Design review: a minibinder against a DUF433 domain-containing protein

The starting design is a 91-residue helical minibinder that lies against its target, a DUF433 domain-containing protein from Bacillota, mainly through helices 1 and 3. All structures and changes in binding described here come from computation, not experiment.

Target: MIPPIRLYLDSFYFMVGRMVIMETEKEIVDYFGRILKEYNSAVSMNTKILGNMPVMKGTRIPVSLIVACFRDGMALEEISNSYNVTLEDIEIAMNFVIKLLDFPFQN

Starting design: MKEKERRKILRKILREFFEILFDMAEKNKKISAKVVAKFFISEIKSLEKREGIDGFSKKQIKRMFMIVLLLFGVDPEDIKEALKALDEILE

The predicted pose of the binder on its target:
């Protein structure tokens, strides 16, 4: 059974709740958690899997590793075959990262 | 800023800054919080120059930095240290 989206968010907030957070840091954490929920069809986060890293859902493959492969010039098909992750999931994960990096440009 | 231009800038941030953070992860994250913050500031300033951006605000820079650290799964206490180092550099 796949855990509900709420449980993923609770794990994320539990992880960050162990540090002293200023108001500006809280807004970033809240945004990150909201975007995690929005893209949870392909991306998940569980503190028991690679600590705090977002991963491709159902795997131990960090989203950051997928991004690094793309940065290094790998075709998406090559990444998909190398890590046994669908092209659709890779595209969703890339959009997740782009959506996160959009936050600094929001008011 | 137009959405198309913003996505182009975001892709640039994705390519260049993640290269540094990925190298840090491969090298067992021994790089100090101050060094990480200095590299990030350097990359942001370079991006500003290349894209003709009239400077990101301190708030924008802090947002970018924390989001990237969260993406790489940096431990919360290390994030706190890194943000403190960033604030000192931006002062």
């Amino acid at each position: 059974m796949i855990p509900p989206i709420r449980l993923y968010l609770d794990s994320f907030y539990f992880m960050v709740g162990r540090m002293v957070i200023m108001e500006t840091e809280k807004e970033i954490v809240d945004y990150f958690g909201r975007i995690l929920k929005e893209y949870n069809s392909a991306v998940s986060m569980n503190t028991k899997i690679l600590g705090n890293m977002p991963v491709m859902k159902g795997t131990r493959i960090p989203v950051s590793l997928i991004v690094a492969c793309f940065r290094d010039g790998m075709a998406l098909e090559e990444i998909s075959n190398s890590y046994n992750v669908t092209l659709e999931d890779i595209e969703i994960a890339m959009n997740f990262v782009i959506k996160l990096l959009d936050f600094p440009f929001q008011n | 800023m137009k959405e198309k231009e913003r996505r182009k800038i975001l892709r640039k941030i994705l390519r260049e800054f993640f290269e540094i953070l990925f190298d840090m992860a491969e090298k067992n994250k021994k790089i100090s919080a101050k060094v990480v913050a200095k590299f990030f500031i350097s990359e942001i300033k370079s991006l500003e120059k290349r894209e003709g951006i009239d400077g990101f605000s301190k708030k924008q820079i802090k947002r970018m930095f924390m989001i990237v650290l969260l993406l790489f799964g940096v431990d919360p206490e290390d994030i706190k240290e890194a943000l403190k180092a960033l604030d000192e550099i931006l002062e």

Binder helix 1 runs along the target's V67, A68, R71, V97, L101 and F105. Helix 3 covers the target's I28, F32, F96, L100, F103 and P104, and helix 4 reaches its M19 and E25. Salt bridges join binder R6 to target D102 and binder R63 to target E27.

Step 1. The binder takes L70->K, L71->M and P76->A. Both leucines, in helix 3, touch target F32, with L71 also meeting F96, V97 and L100, while P76 in helix 4 rests on target M19. When introduced into this binder, the mutations are predicted to impair binding and are dropped. No reliable pose emerges. Placing a charge against the aromatic F32 may be costly, though the three effects cannot be separated.

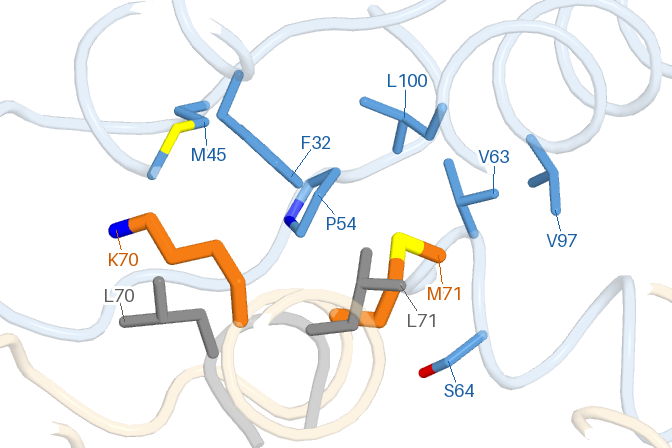
L71->M and L70->K near target F32, V97 and L100, with old side chains in gray, new ones in orange and target residues in blue. Each close-up shows one of several predicted models, with close polar atoms joined by dashes; the description keeps to bonds found in a majority of the models.

Step 2. L14->F in helix 1 is paired with L70->H. L14 sits against target V67, V97 and L101, and L70 against target F32. The way I read the prediction, the pair is a loss for binding, so it is set aside. The binder's placement is uncertain. Crowding at 14 or polarity at 70 could be responsible.

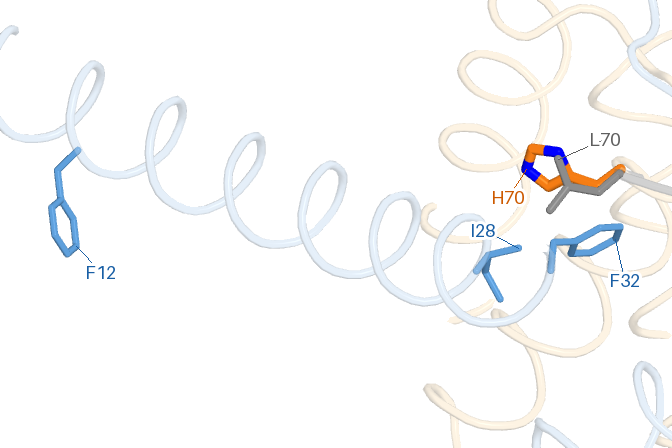
L70->H beside target F12, I28 and F32.

Step 3. E19->F replaces a helix 1 glutamate lying against target R71. It seems that this mutation, placed in the best design so far, is inconsequential for predicted binding, and E19 stays. The ring also lies on R71, while binder F18 and F22 lose their contacts with that arginine and a few others form. The gains and losses may simply cancel.

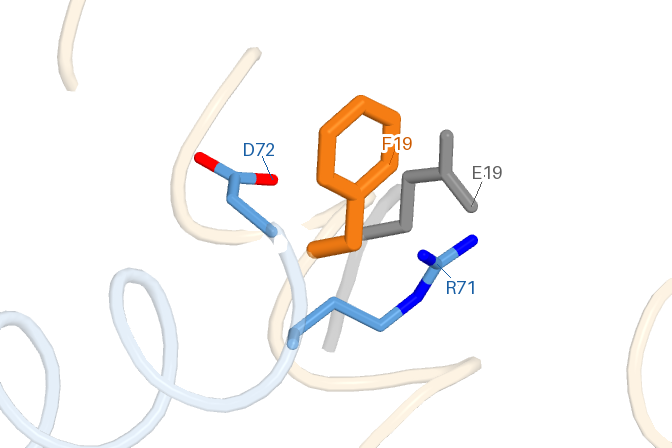
E19->F beside target R71 and D72.

Step 4. R63->L alters a helix 3 arginine that pairs with target E27, lies across I28, F103 and P104, and hydrogen-bonds to the backbone of F103 and Q106. The mutation leaves a weaker predicted binder and is rejected. The model cannot place this variant with confidence. Leucine keeps hydrocarbon surface but gives up length and positive charge, either of which may matter here.

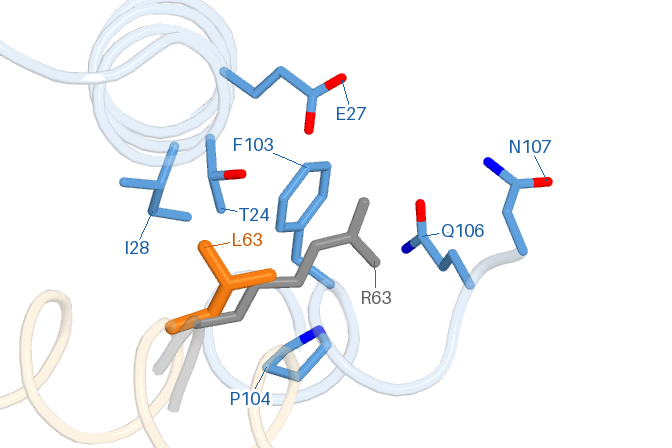
R63->L among target E27, I28, F103, P104 and Q106.

Step 5. F72->Y adds a hydroxyl to a helix 3 ring that touches target S64. Computed binding by the variant resembles that of the best design so far, which is retained. The tyrosine still meets S64, and the hydroxyl apparently finds no useful partner.

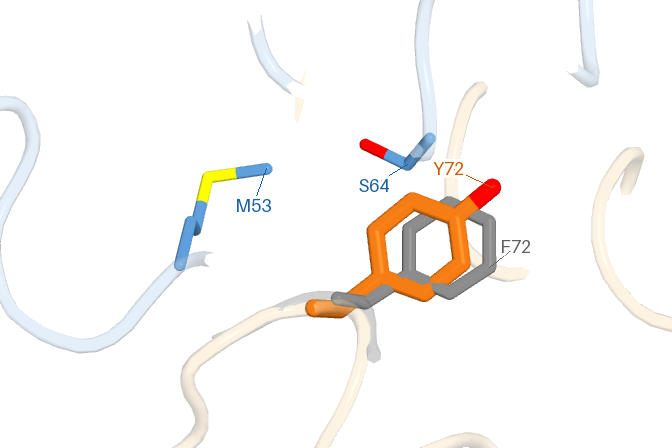
F72->Y beside target M53 and S64.

Step 6. M64->F changes a helix 3 methionine resting on target P104. In this binder, the mutation is predicted to improve binding, and it is carried forward. F64 keeps P104 and also reaches target F105. A flat, rigid ring probably covers this proline and aromatic surface better than a flexible methionine does.

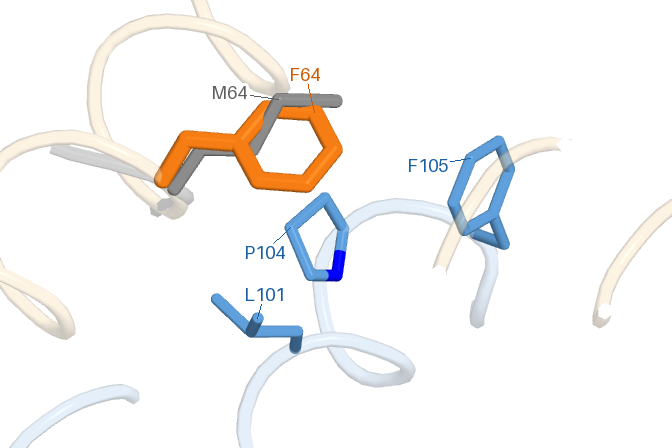
M64->F beside target L101, P104 and F105.

Step 7. F17->I and E19->F are combined in helix 1, where F17 has no lasting target contact and E19 lies against target R71. As I see it, the pair is a non-event for predicted binding, and neither is kept. I17 stays clear of the target, while F19 touches R71 and makes a backbone hydrogen bond with it. As in step 3, a ring at 19 offers no evident advantage.

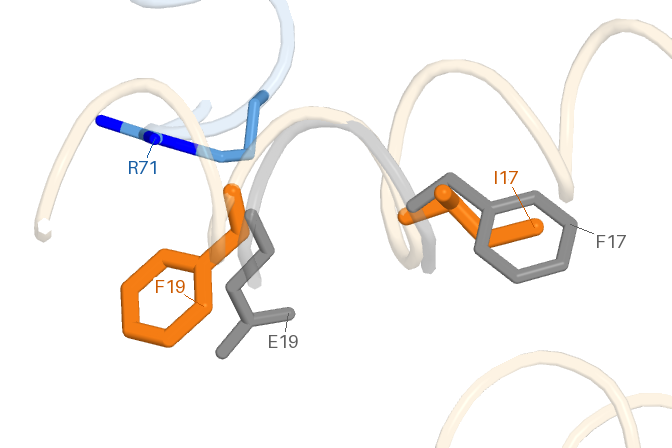
E19->F and F17->I, shown with target R71.

Step 8. R6->K, F22->V and F72->I come together. In helix 1, R6 pairs with target D102 and touches F105, and F22 meets target S64 and A68. F72 also touches that serine. The set appears inconsequential for modelled binding and is not adopted. K6 and V22 hold no stable contacts, I72 only grazes target M53, and binder L10 loses target D102. Either these contacts are dispensable or opposing effects cancel.

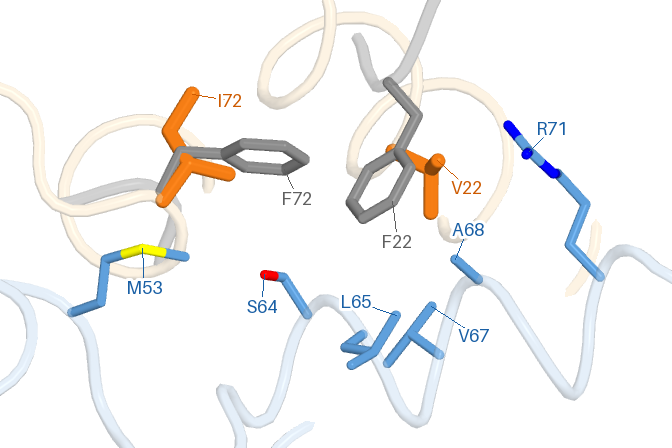
F22->V and F72->I near target M53, S64, A68 and R71.

Step 9. F22->V and F72->I are tried without the change at 6, again removing the two rings beside target S64. They leave a stronger predicted binder, and both are kept. V22 now sits on target A68 and R71, while I72 brushes M53. Smaller side chains may let the helices settle more comfortably, although the contacts do not show which mutation helps. Step 8 differs only by R6->K, so lysine seems to erase the gain, plausibly by losing target D102 and F105.

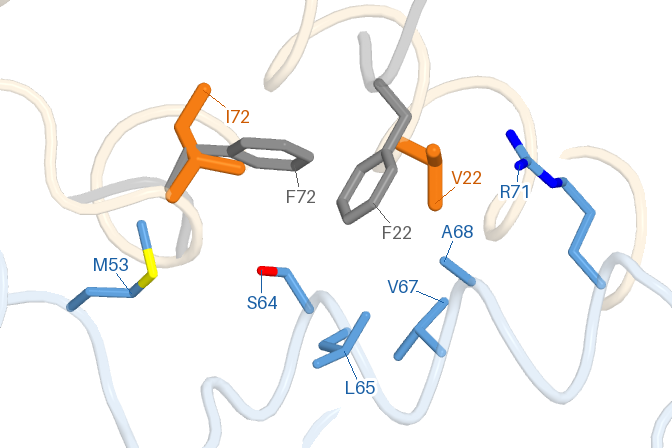
F22->V and F72->I with target S64, V67, A68 and R71.

Step 10. The mutations are R6->Y, E19->R and Q60->L. R6 engages target D102 and F105, E19 touches target R71, and Q60 in helix 3 rests on target P104 and hydrogen-bonds to its backbone. Predicted binding by the variant trails far behind the best design so far, which stands. There is no dependable pose. Removing two polar links while setting one arginine against another could explain the drop.

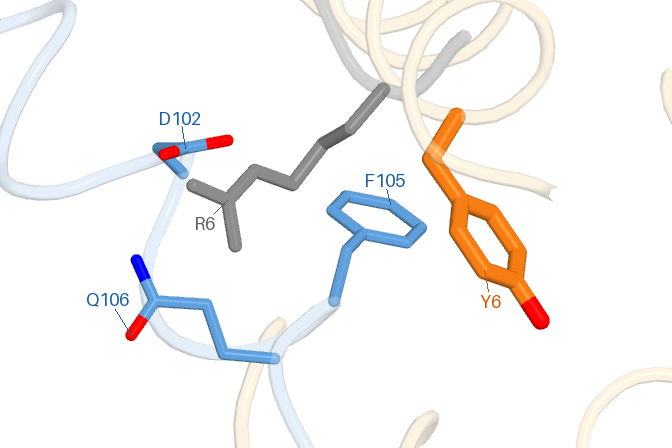
R6->Y beside target D102, F105 and Q106.

Step 11. F18->L accompanies L70->F. F18 in helix 1 spans target V67, F70, M94 and V97, whereas binder L70 touches only target F32. Introduced together, they are predicted to impair binding severely and are discarded. L18 retains only V67. The new ring at 70 reaches widely, including to target F12, L36, P54 and F96, but binder K62 and M66 lose target E25. The ring may displace helix 3, or the shrinkage at 18 may outweigh whatever it adds.

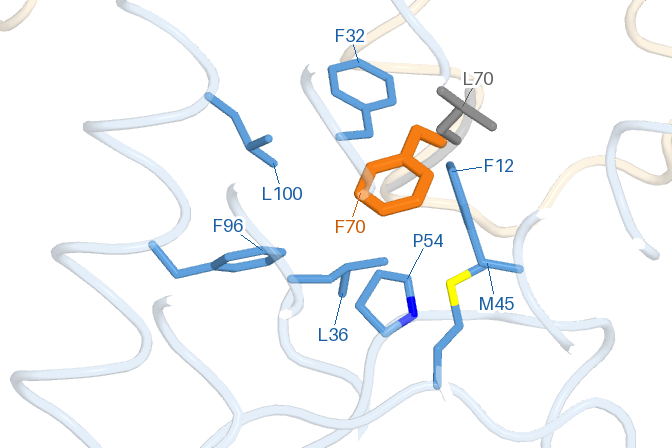
L70->F among target F12, F32, L36, P54 and F96.

Step 12. L10->R, E26->D and L70->M are applied. In helix 1, L10 touches target D102 and F105 and E26 has no regular partner, while L70 still meets target F32. I read the set as a predicted gain for binding, and all three go forward. R10 takes over the salt bridge to D102 from R6, D26 skims target R71, and binder E19 forms a salt bridge with that arginine. M70 touches target F12, V29 and F32. A flexible, nonpolar chain may suit this hollow, but no mutation is tested alone.

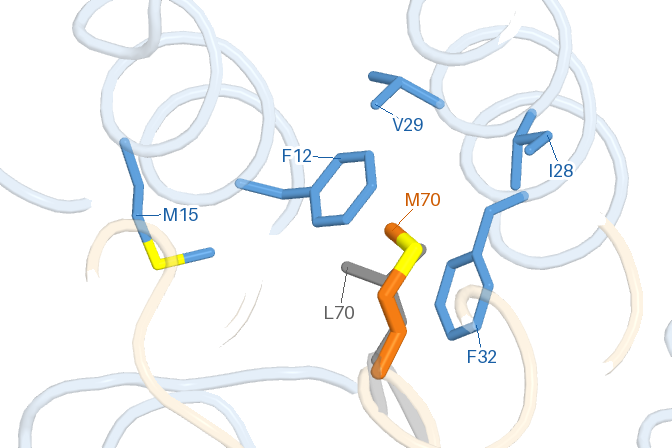
L70->M among target F12, V29 and F32.

Step 13. R63->F, G73->Q and E77->L are made together. R63 holds target E27, I28 and the F103 to N107 stretch. G73, in a loop, lightly touches target N52 and M53, and E77 in helix 4 grazes target R18. The combination looks strongly unfavorable to predicted binding and is abandoned. No convincing pose results. Losing the charge at 63 echoes step 4, though replacing a loop glycine could also strain the backbone.

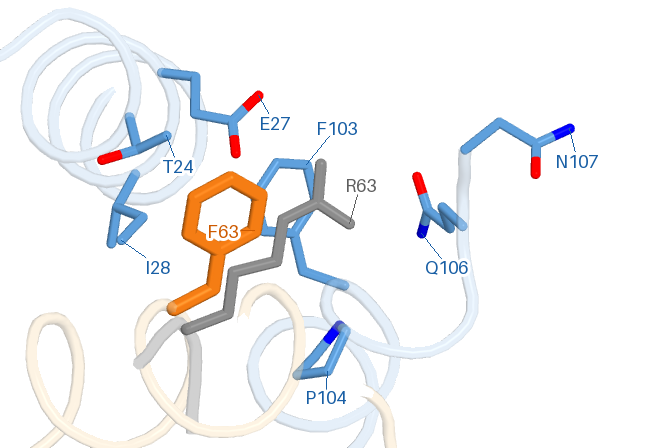
R63->F, laid onto the earlier design's pose, near target E27, I28, F103 and P104.

Step 14. The binder takes F17->I, F56->L and R63->K. F17 just reaches target L101, loop residue F56 rests on target F105, and R63 has its network around target E27 and F103. These mutations leave a stronger binder by prediction, and all are retained. I17 settles on L101 and L56 leaves the interface. K63 lies along target T24, I28, F103 and P104 without arginine's polar bonds, so those bonds appear dispensable. Binder M66 gains target F12, and I67 gains target L101 and P104. Closer seating of helix 3 may explain the shared benefit.

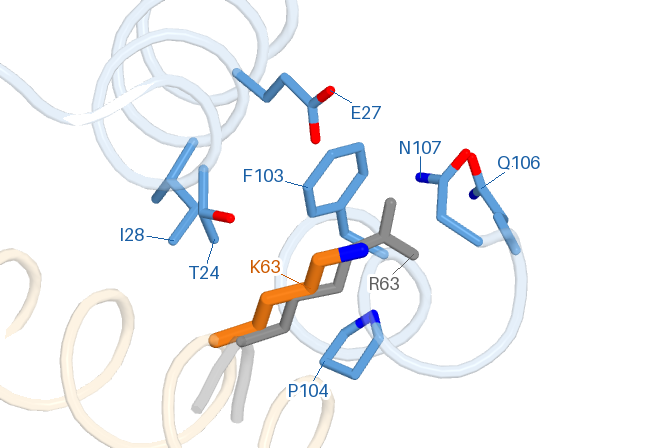
R63->K among target T24, I28, F103 and P104.

Step 15. E19->S, V22->I and Q60->Y are combined. E19 pairs with target R71, V22 fits against target V67, A68 and R71, and Q60 bonds to the backbone of target P104. Computed binding falls far short of the best design so far, so none is kept. All three still touch the target, but the salt bridge, the A68 contact and the hydrogen bond are gone. Those losses may add up, although E19->F was tolerated in earlier designs.

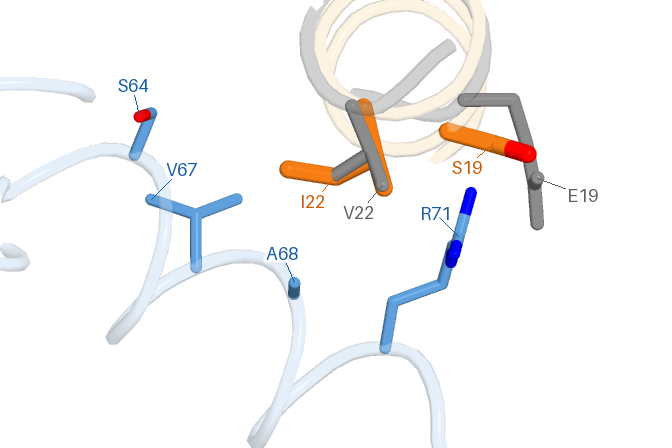
V22->I and E19->S near target V67, A68 and R71.

Step 16. The mutations are I13->W, K63->T and I79->W. I13 in helix 1 touches target F105, K63 spans target T24, I28, F103 and P104, and I79 in helix 4 meets target F12. In this binder they are predicted to impair binding greatly, and they are dropped. W13 keeps F105 and W79 adds target V16 and V29, but T63 no longer reaches T24. Binder M66 loses target F12, I67 loses target L101, and E19 loses its salt bridge. The added bulk may be levering the binder out of position.

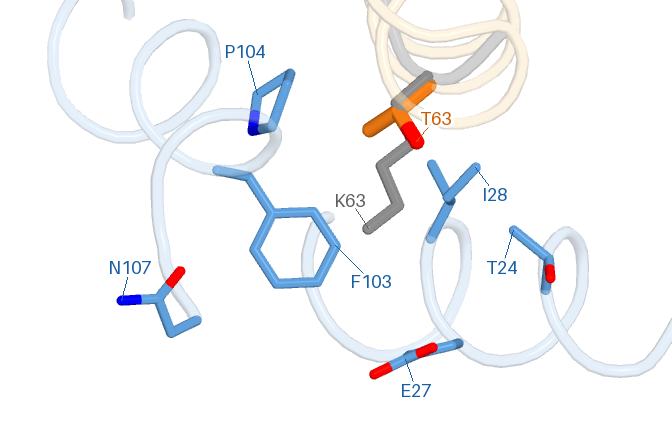
K63->T near target T24, I28, F103 and P104.

Step 17. I13->F alone replaces the isoleucine against target F105. The way I see it, this is a large predicted loss for binding, and I13 stays. The ring still touches F105, but binder K63, M66 and I67 lose target T24, F12 and L101 respectively. The same contacts vanish in step 16, suggesting that a large aromatic at 13 is enough to unseat helix 3.

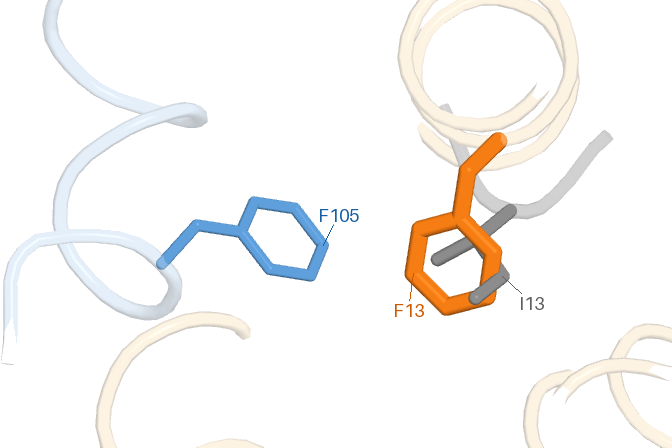
I13->F beside target F105.

The best design overall comes from step 14. It carries L10->R, F17->I, F22->V, E26->D, F56->L, R63->K, M64->F, L70->M and F72->I. Its modelled interface is confident, and its predicted binding is far better than the starting design's.

Final design: MKEKERRKIRRKILREIFEILVDMADKNKKISAKVVAKFFISEIKSLEKREGIDGLSKKQIKKFFMIVLMLIGVDPEDIKEALKALDEILE

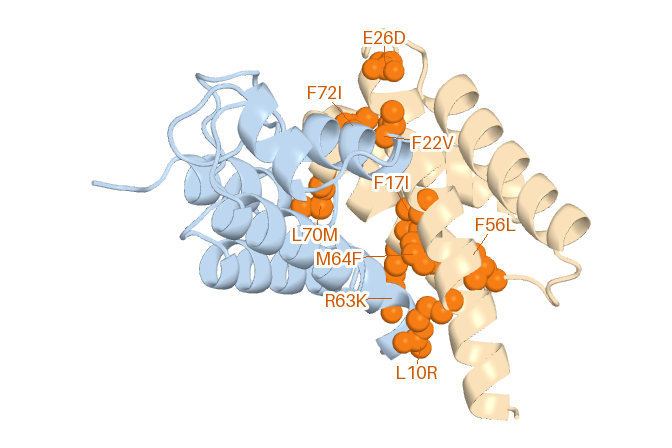
The final complex, with the target in pale blue, the binder in pale orange and side chains that differ from the start as orange spheres.

The predictions favor a largely nonpolar face with carefully sized side chains. On the target's L100 to F105 stretch, they favor phenylalanine at binder position 64 and isoleucine at 13, supported by L14, I17 and I67. Binder F18 and a small V22 cover the area around target V67. Binder M66, M70 and L71 fill the patch formed by target F12, I28, F32 and F96, with helix 4 adding contacts around target F12 and E25. At the margins, the favored designs have a long, positive side chain at 63, arginine near target D102 and F105, E19 facing target R71 and Q60 bonding to the backbone of target P104.

The clearest mutations to avoid, as computed, are phenylalanine at 13, leucine at 63 and lysine at 6 while R6 holds the salt bridge. Polar or aromatic residues at 70, and a smaller residue at 18, are also suspect, though they appear only in combinations. Extra contacts at one position do not ensure better predicted binding when the rest of the interface loses its fit.